The target is the Single Cache domain 2-containing protein from Rugamonas, possibly just one domain of it.

Target sequence: MATGRRSALRRLMLAAAALAPALPLSAAPATTADNGTAERTLALVRRAVAHLQQVGPQRAFADFSDPRGAFVDGTLYIAVNDAVSGVNLAHGLTPKVVGNSLLELQDSDGVFVIKKLIAVGNSPNHRGWIEYKWPHPLSHQWQRKRAYTERVGGVLVTSGYFP

Starting nanobody, numbered sequentially along the chain: EVQLLESGGGLVQPGGSLRLSCAASGRTPSIYRMGWFRQAPGKGREFVATILEVRGRTYYGDSVKGRFTISRDNSKNTAYLQMNSLRAEDTAVYYCAADTSAVIIMRDPNDADYWGQGTQVTVSS

A model of the two together, with the target as the first chain:
Amino acid sequence: MATGRRSALRRLMLAAAALAPALPLSAAPATTADNGTAERTLALVRRAVAHLQQVGPQRAFADFSDPRGAFVDGTLYIAVNDAVSGVNLAHGLTPKVVGNSLLELQDSDGVFVIKKLIAVGNSPNHRGWIEYKWPHPLSHQWQRKRAYTERVGGVLVTSGYFP
Amino acid sequence: EVQLLESGGGLVQPGGSLRLSCAASGRTPSIYRMGWFRQAPGKGREFVATILEVRGRTYYGDSVKGRFTISRDNSKNTAYLQMNSLRAEDTAVYYCAADTSAVIIMRDPNDADYWGQGTQVTVSS
Repeated sequence: MATGRRSALRRLMLAAAALAPALPLSAAPATTADNGTAERTLALVRRAVAHLQQVGPQRAFADFSDPRGAFVDGTLYIAVNDAVSGVNLAHGLTPKVVGNSLLELQDSDGVFVIKKLIAVGNSPNHRGWIEYKWPHPLSHQWQRKRAYTERVGGVLVTSGYFP
Repeated sequence: EVQLLESGGGLVQPGGSLRLSCAASGRTPSIYRMGWFRQAPGKGREFVATILEVRGRTYYGDSVKGRFTISRDNSKNTAYLQMNSLRAEDTAVYYCAADTSAVIIMRDPNDADYWGQGTQVTVSS
């Protein structure tokens, strides 16, 4: 039970045995983690929105939730949330959150992150930037994150970077 | 490769107290949720308590609210469960659990990334 229910460690070990060489061929040194930029974040959200509109939610959410897929770029990924309930419908880095309501999730400063995203999606422009604190995927420290969200129908399509 | 080690279980009389500890070791870049679940004979794992890494926010199962207190020492990657006013119904194996996502509030057994081996708590009736 202690290790068997969370097979992520076991799958990582198995994947490392099979696929390890591909990842170390990155040219970037470990200390220059790709934090992203506002331009790349906006571009990724726009590409995700276009994809969603072209292939529909079932196909698009699966594509966004593939951590090795076309919608993960370093620390940039796509998350999709229901624009009313805040339920996560897709997540590029942490698929286990899919299906969870995150309305009551607070960042390290007490900010209700998903409620902020919903407020932007319900604004007149249905899109915009917000800031909150989030754990950096390499340092694991709560750092300032800027996220861009755009409402498409009943969902919010979001990505963010660490300035 | 996170390992969770529980301690502090034992035999106690009704109305008594116990304090459980759970120490995380190994390469643990960040454990955002630490908590406790318990399993009585013939039953599934029941949520007991969870504590978040930041702001000290805590969550409790309804059956223990007001009697149990969870805390953590982030510098030691250790969580503590103070169990007061113990009842026969609290008899169970208590499992430490940890989540490394920072997104889920760990209140369902399927939310946990890592589990300890368990420590027995027995409250004699």

All structures and binding outcomes described here are computed, and none is measured by experiment.

## Round 1: A102V

Ala102, in the binder's CDR3, rests against target Pro135. The A102V form is predicted to grip the target about as tightly as the starting design, which remains the baseline. Valine also reaches target Trp134 and Trp142, but binder Arg57 loses touch with target Gln106, so the gain may be offset.

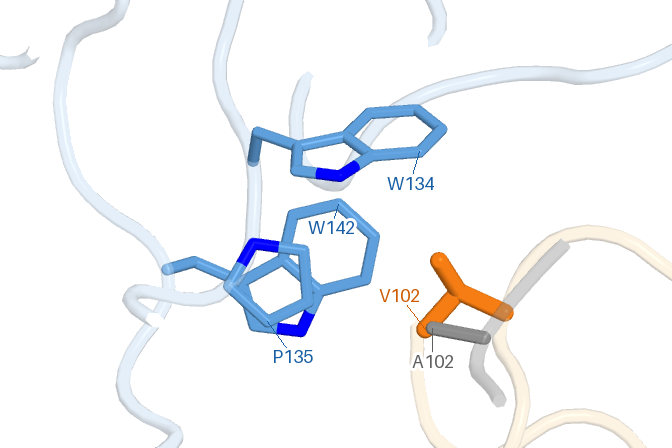
A102V beside target Trp134, Pro135 and Trp142, with the old side chain gray, the new one orange and target residues blue. Dashes in these pictures mark polar contacts in a single prediction; the discussion ignores those that don't recur across predictions.

## Round 2: S30T and S101N

Binder Ser30 in CDR1 lies against target His140, while binder Ser101 in CDR3 grazes target Thr94 and Lys96. Modelling the pair suggests poorer binding, and neither is kept. No reliable pose emerges. Both replacements are bulkier than serine and could crowd the interface, but their effects cannot be separated here.

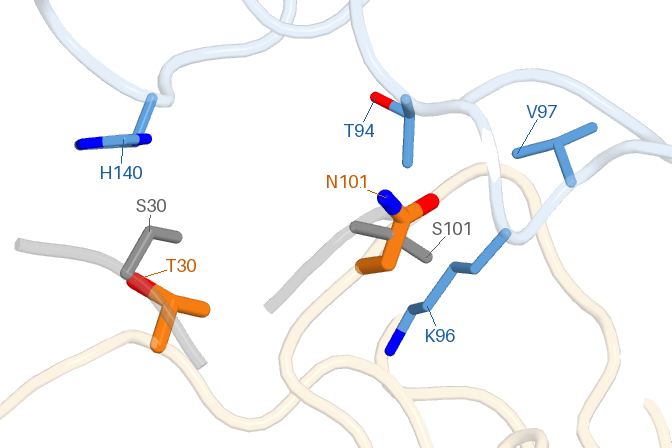
S30T and S101N with target Thr94, Lys96, Val97 and His140.

## Round 3: L52Y

Leu52, in the binder's CDR2, has no consistent contact with the target. Once L52Y is made, the binder is expected to grip more tightly, and this becomes the baseline.

Tyrosine only brushes target Glu104, Leu105 and Gln106, but the pose shifts. Binder Tyr59 gains a hydrogen bond to the target's Glu104 backbone, and binder Tyr32 and Val103 meet target Trp142 and Thr94, respectively. Binder Val54 leaves target Trp142, and Val103 leaves target Leu102. The benefit probably comes from this reseating more than from the ring's own contacts.

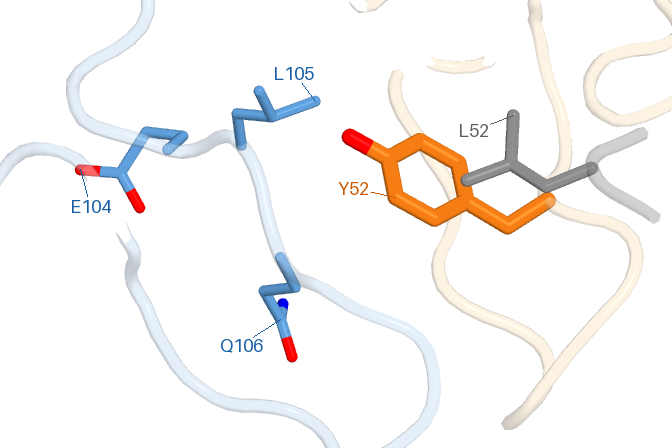
L52Y beside target Glu104, Leu105 and Gln106.

## Round 4: I105K

Binder Ile105 in CDR3 sits against Glu104 and Leu105 in a target loop. With I105K, predicted binding is greatly diminished, and isoleucine stays. The complex cannot be modelled with confidence. Although lysine might seem a natural partner for the glutamate, compact nonpolar packing against the leucine probably matters more.

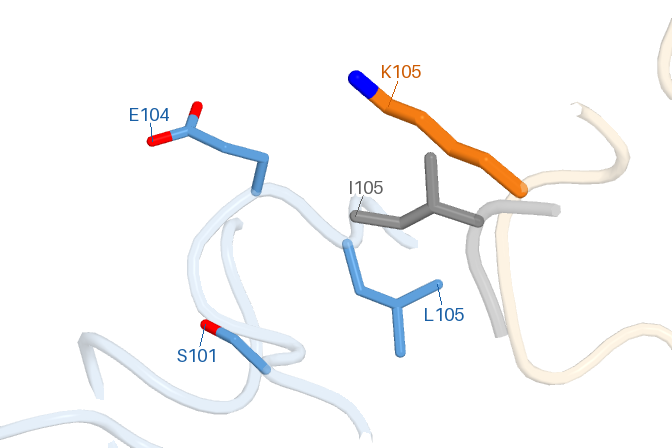
I105K near target Ser101, Glu104 and Leu105.

## Round 5: Y52N

Binder Tyr52 lightly touches the target loop from Glu104 to Gln106. The Y52N form is predicted to grip far less tightly, so tyrosine is retained. The variant has no dependable pose. Short, polar asparagine may lack the reach and nonpolar surface that help seat CDR2.

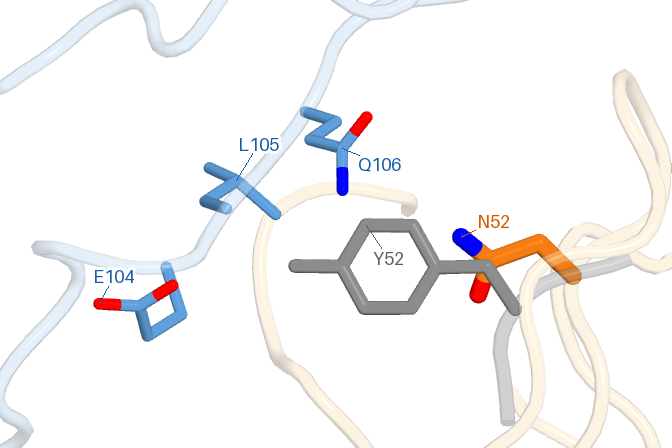
Y52N beside target Glu104, Leu105 and Gln106.

## Round 6: I105Y and N110W

Binder Ile105 contacts target Glu104 and Leu105, and binder Asn110, also in CDR3, skims target Lys96. Modelling these substitutions suggests much poorer binding, and the baseline stands. The binder's placement becomes uncertain. The large rings may crowd CDR3, though neither can be blamed individually.

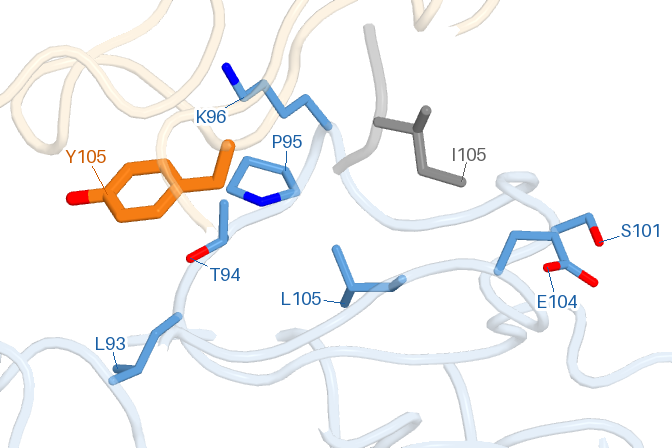
I105Y laid onto the earlier design's pose, near target Lys96, Ser101, Glu104 and Leu105.

## Round 7: R55G

Arg55, in the binder's CDR2, lies along target Ser108, Asp109 and Gly110. Once R55G is made, the binder is expected to grip far more loosely than the baseline, so arginine stays. No convincing complex is found. Glycine removes a long, positively charged side chain from beside an acidic loop, and may also make CDR2 too flexible.

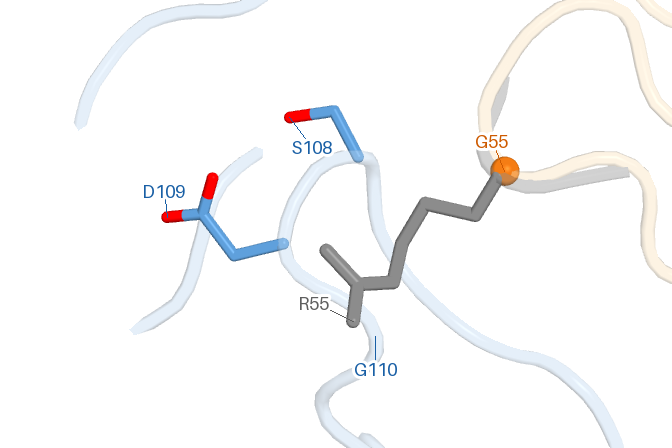
R55G laid onto the earlier design's pose, with target Ser108, Asp109 and Gly110.

## Round 8: Y32P and R57F

Binder Tyr32 in CDR1 presses against target Pro135 and Trp142 and hydrogen-bonds to the His140 backbone; binder Arg57 in CDR2 touches target Gln106. With Y32P and R57F, predicted binding falls sharply, and both are discarded. The pose is unresolved. Proline lacks tyrosine's aromatic ring and hydroxyl, and phenylalanine may suit the polar glutamine poorly, so either could be responsible.

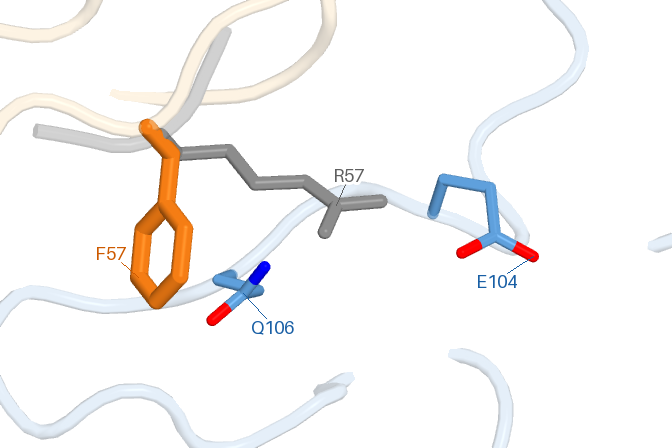
R57F laid onto the earlier design's pose, near target Glu104 and Gln106.

## Round 9: I105W

Binder Ile105 still rests on target Glu104 and Leu105. The I105W form is predicted to hold the target far less tightly and is set aside. It yields no trustworthy pose. Since tryptophan is largely nonpolar, hydrophobicity alone seems insufficient here; size and shape probably count too.

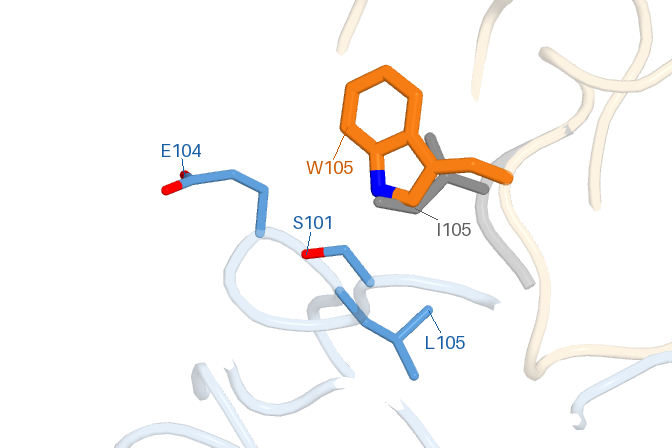
I105W laid onto the earlier design's pose, near target Ser101, Glu104 and Leu105.

## Round 10: A102G

In the current baseline, binder Ala102 contacts target Pro135 and Trp142. Modelling A102G suggests better binding, and it is carried forward. Glycine only grazes those residues, while neighbouring binder Val103 gains target Pro135 and loses target Val97. Given that valine's extra bulk brought no predicted benefit, room or backbone freedom for CDR3 to settle may be worth more here than direct packing.

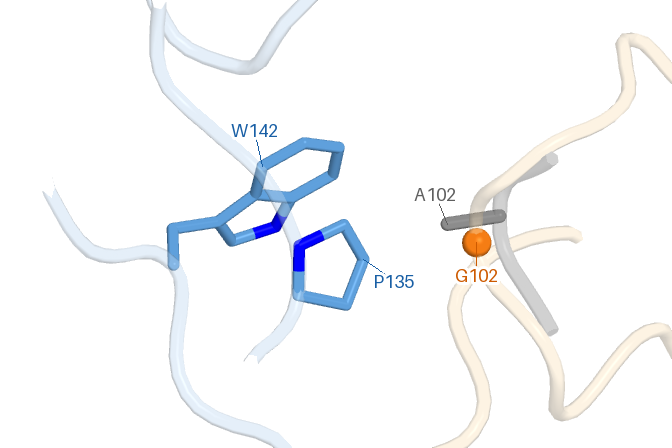
A102G beside target Pro135 and Trp142.

## Round 11: D99I

Asp99, in the binder's CDR3, forms a salt bridge with Lys96 on a target helix. Once D99I is made, the expected grip is far looser than the baseline's, so aspartate stays. The model gives no firm placement. Isoleucine cannot pair with the lysine's charge, which likely removes an important anchor.

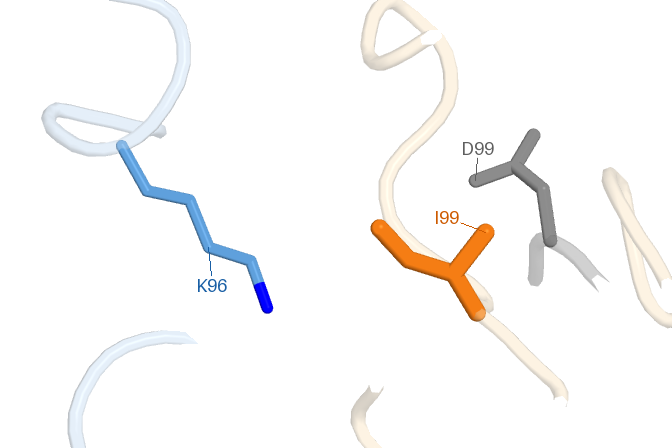
D99I beside target Lys96.

## Round 12: V103Q

Binder Val103 in CDR3 nestles against target Thr94, Trp134 and Pro135. In the presence of V103Q, predicted binding is enhanced, making this the new baseline. Glutamine gives up Pro135 but keeps the packing on Thr94 and Trp134, and adds hydrogen bonds to target His91 and Thr94. Its amide apparently satisfies polar groups that valine could not.

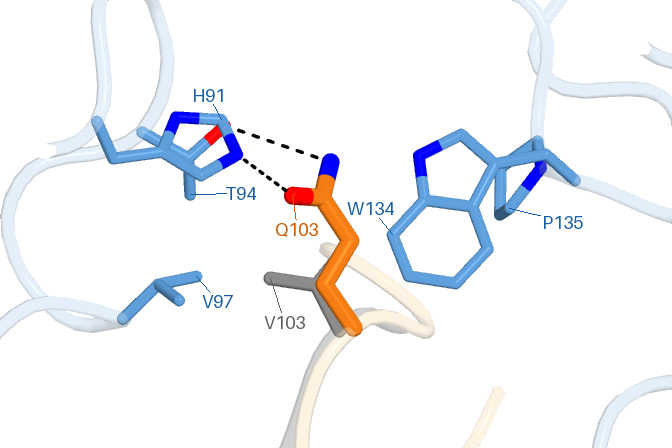
V103Q among target His91, Thr94, Val97, Trp134 and Pro135.

## Round 13: P29F and Y52L

Binder Pro29 in CDR1 touches target His140, and binder Tyr52 now leans on target Gln106. The form carrying P29F and Y52L is predicted to grip less tightly and is not adopted. Phenylalanine keeps the His140 contact, joined by binder Ser30, but leucine makes no lasting contact with the target. Undoing round 3's substitution plausibly explains the decline, although P29F may contribute.

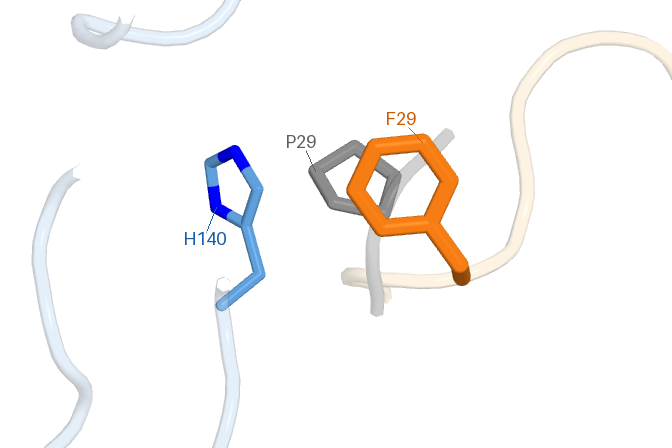
P29F beside target His140.

## Round 14: I105R

Binder Ile105 continues to lie against target Glu104 and Leu105. Modelling I105R suggests much poorer binding, leaving the baseline unchanged. No pose can be assigned with confidence. Every replacement tried here is longer or bulkier than isoleucine, which suggests a close fit that a positive charge cannot replace.

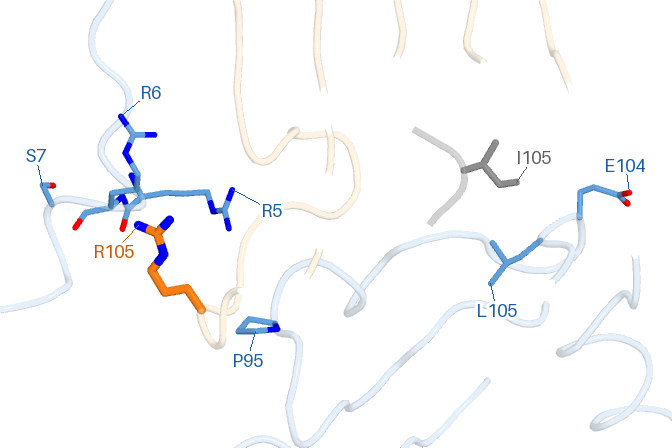
I105R laid onto the earlier design's pose, with target residues including Pro95, Glu104 and Leu105.

## Round 15: Y52M and R57K

Binder Tyr52 and Arg57 both touch target Gln106. Once Y52M and R57K are made, the binder is expected to grip more tightly than the baseline, and both are kept.

Methionine reaches target Trp142, lysine stays against Gln106, and binder Arg55 gains a hydrogen bond to that glutamine. Flexible methionine is a good partner for aromatic rings, and the pair may free space around Gln106, but neither substitution can be credited alone.

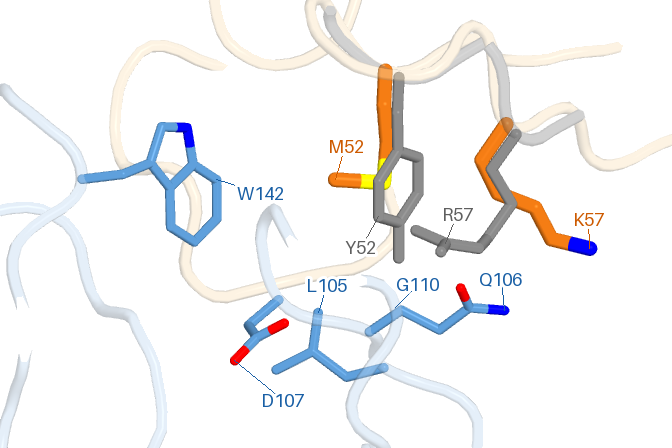
Y52M and R57K with target Leu105, Gln106, Asp107, Gly110 and Trp142.

## Round 16: A112P

Ala112, in the binder's CDR3, has no regular contact with the target. With A112P, predicted binding is essentially unaffected, and alanine is retained. Proline just brushes target Lys96, so the position seems peripheral and able to tolerate a stiffer backbone.

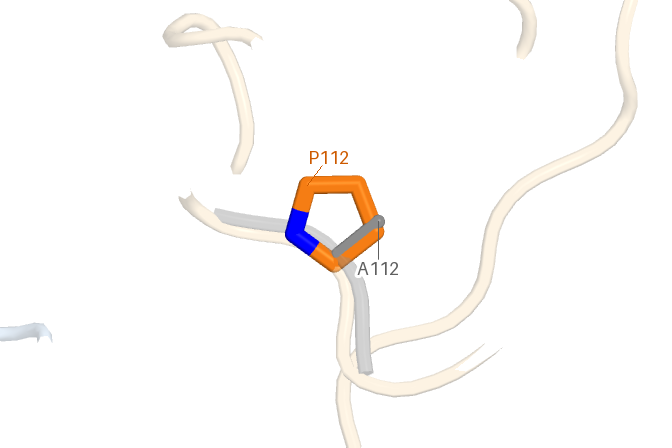
A112P, with no target residue close enough to be drawn.

## Round 17: S101N

Binder Ser101 makes glancing contact with target Thr94, Lys96 and Pro135. The S101N form is predicted to grip far less tightly, so serine stays. Asparagine settles against Lys96, while binder Gln103 loses its packing on target Thr94. The larger side chain may disturb the seating of CDR3, consistent with round 2, though these small contact changes do not fully explain so large a drop.

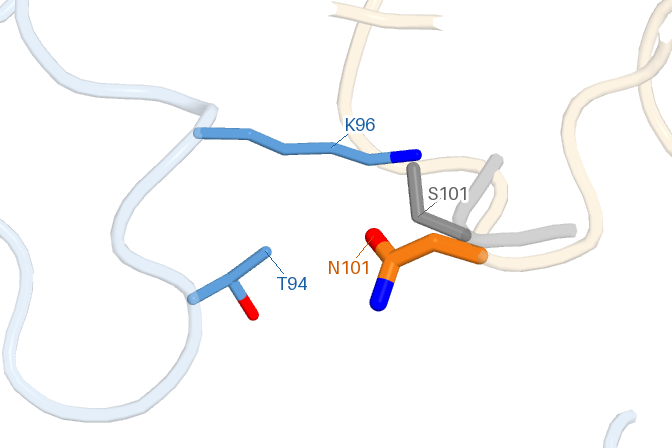
S101N beside target Thr94 and Lys96.

## The final design

The best design comes from round 15. It differs from the start by L52M, R57K, A102G and V103Q, and is predicted to bind far better, with a confidently modelled interface.

Final sequence: EVQLLESGGGLVQPGGSLRLSCAASGRTPSIYRMGWFRQAPGKGREFVATIMEVRGKTYYGDSVKGRFTISRDNSKNTAYLQMNSLRAEDTAVYYCAADTSGQIIMRDPNDADYWGQGTQVTVSS

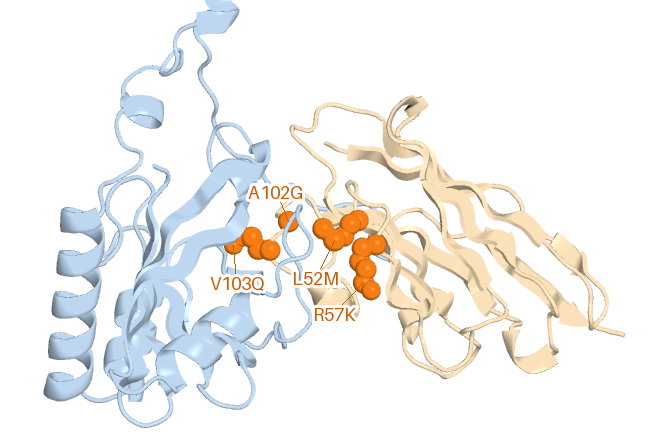
The whole final complex, with the target pale blue, the binder pale orange and side chains that differ from the start as orange spheres.

## What the predictions favor

Around target Lys96, the predictions favor acidic partners: binder Asp99 and Asp113 form salt bridges, while binder Asp111 adds a backbone hydrogen bond. Nearby, binder Ile104 covers target Lys96, Val97 and Asn100. Target His91 and Thr94 suit a hydrogen-bonding glutamine at binder position 103, preceded by small residues, serine at 101 and glycine at 102.

Along the target loop from Glu104 to Gly110, the models favor compact, nonpolar Ile105 and long, basic Arg55 on the binder, supported by its Lys57 and Tyr59. Binder position 52 does best with a long, largely nonpolar side chain, tyrosine or, alongside Lys57, methionine. The target's Pro135, His140 and Trp142 patch is met by aromatic packing and hydrogen bonding from binder Tyr32, although that residue was never changed alone.

The predictions argue against large aromatic or basic residues at binder position 105, asparagine at 52 or 101, removing the side chain at 55, and replacing the acid at 99 with a nonpolar residue.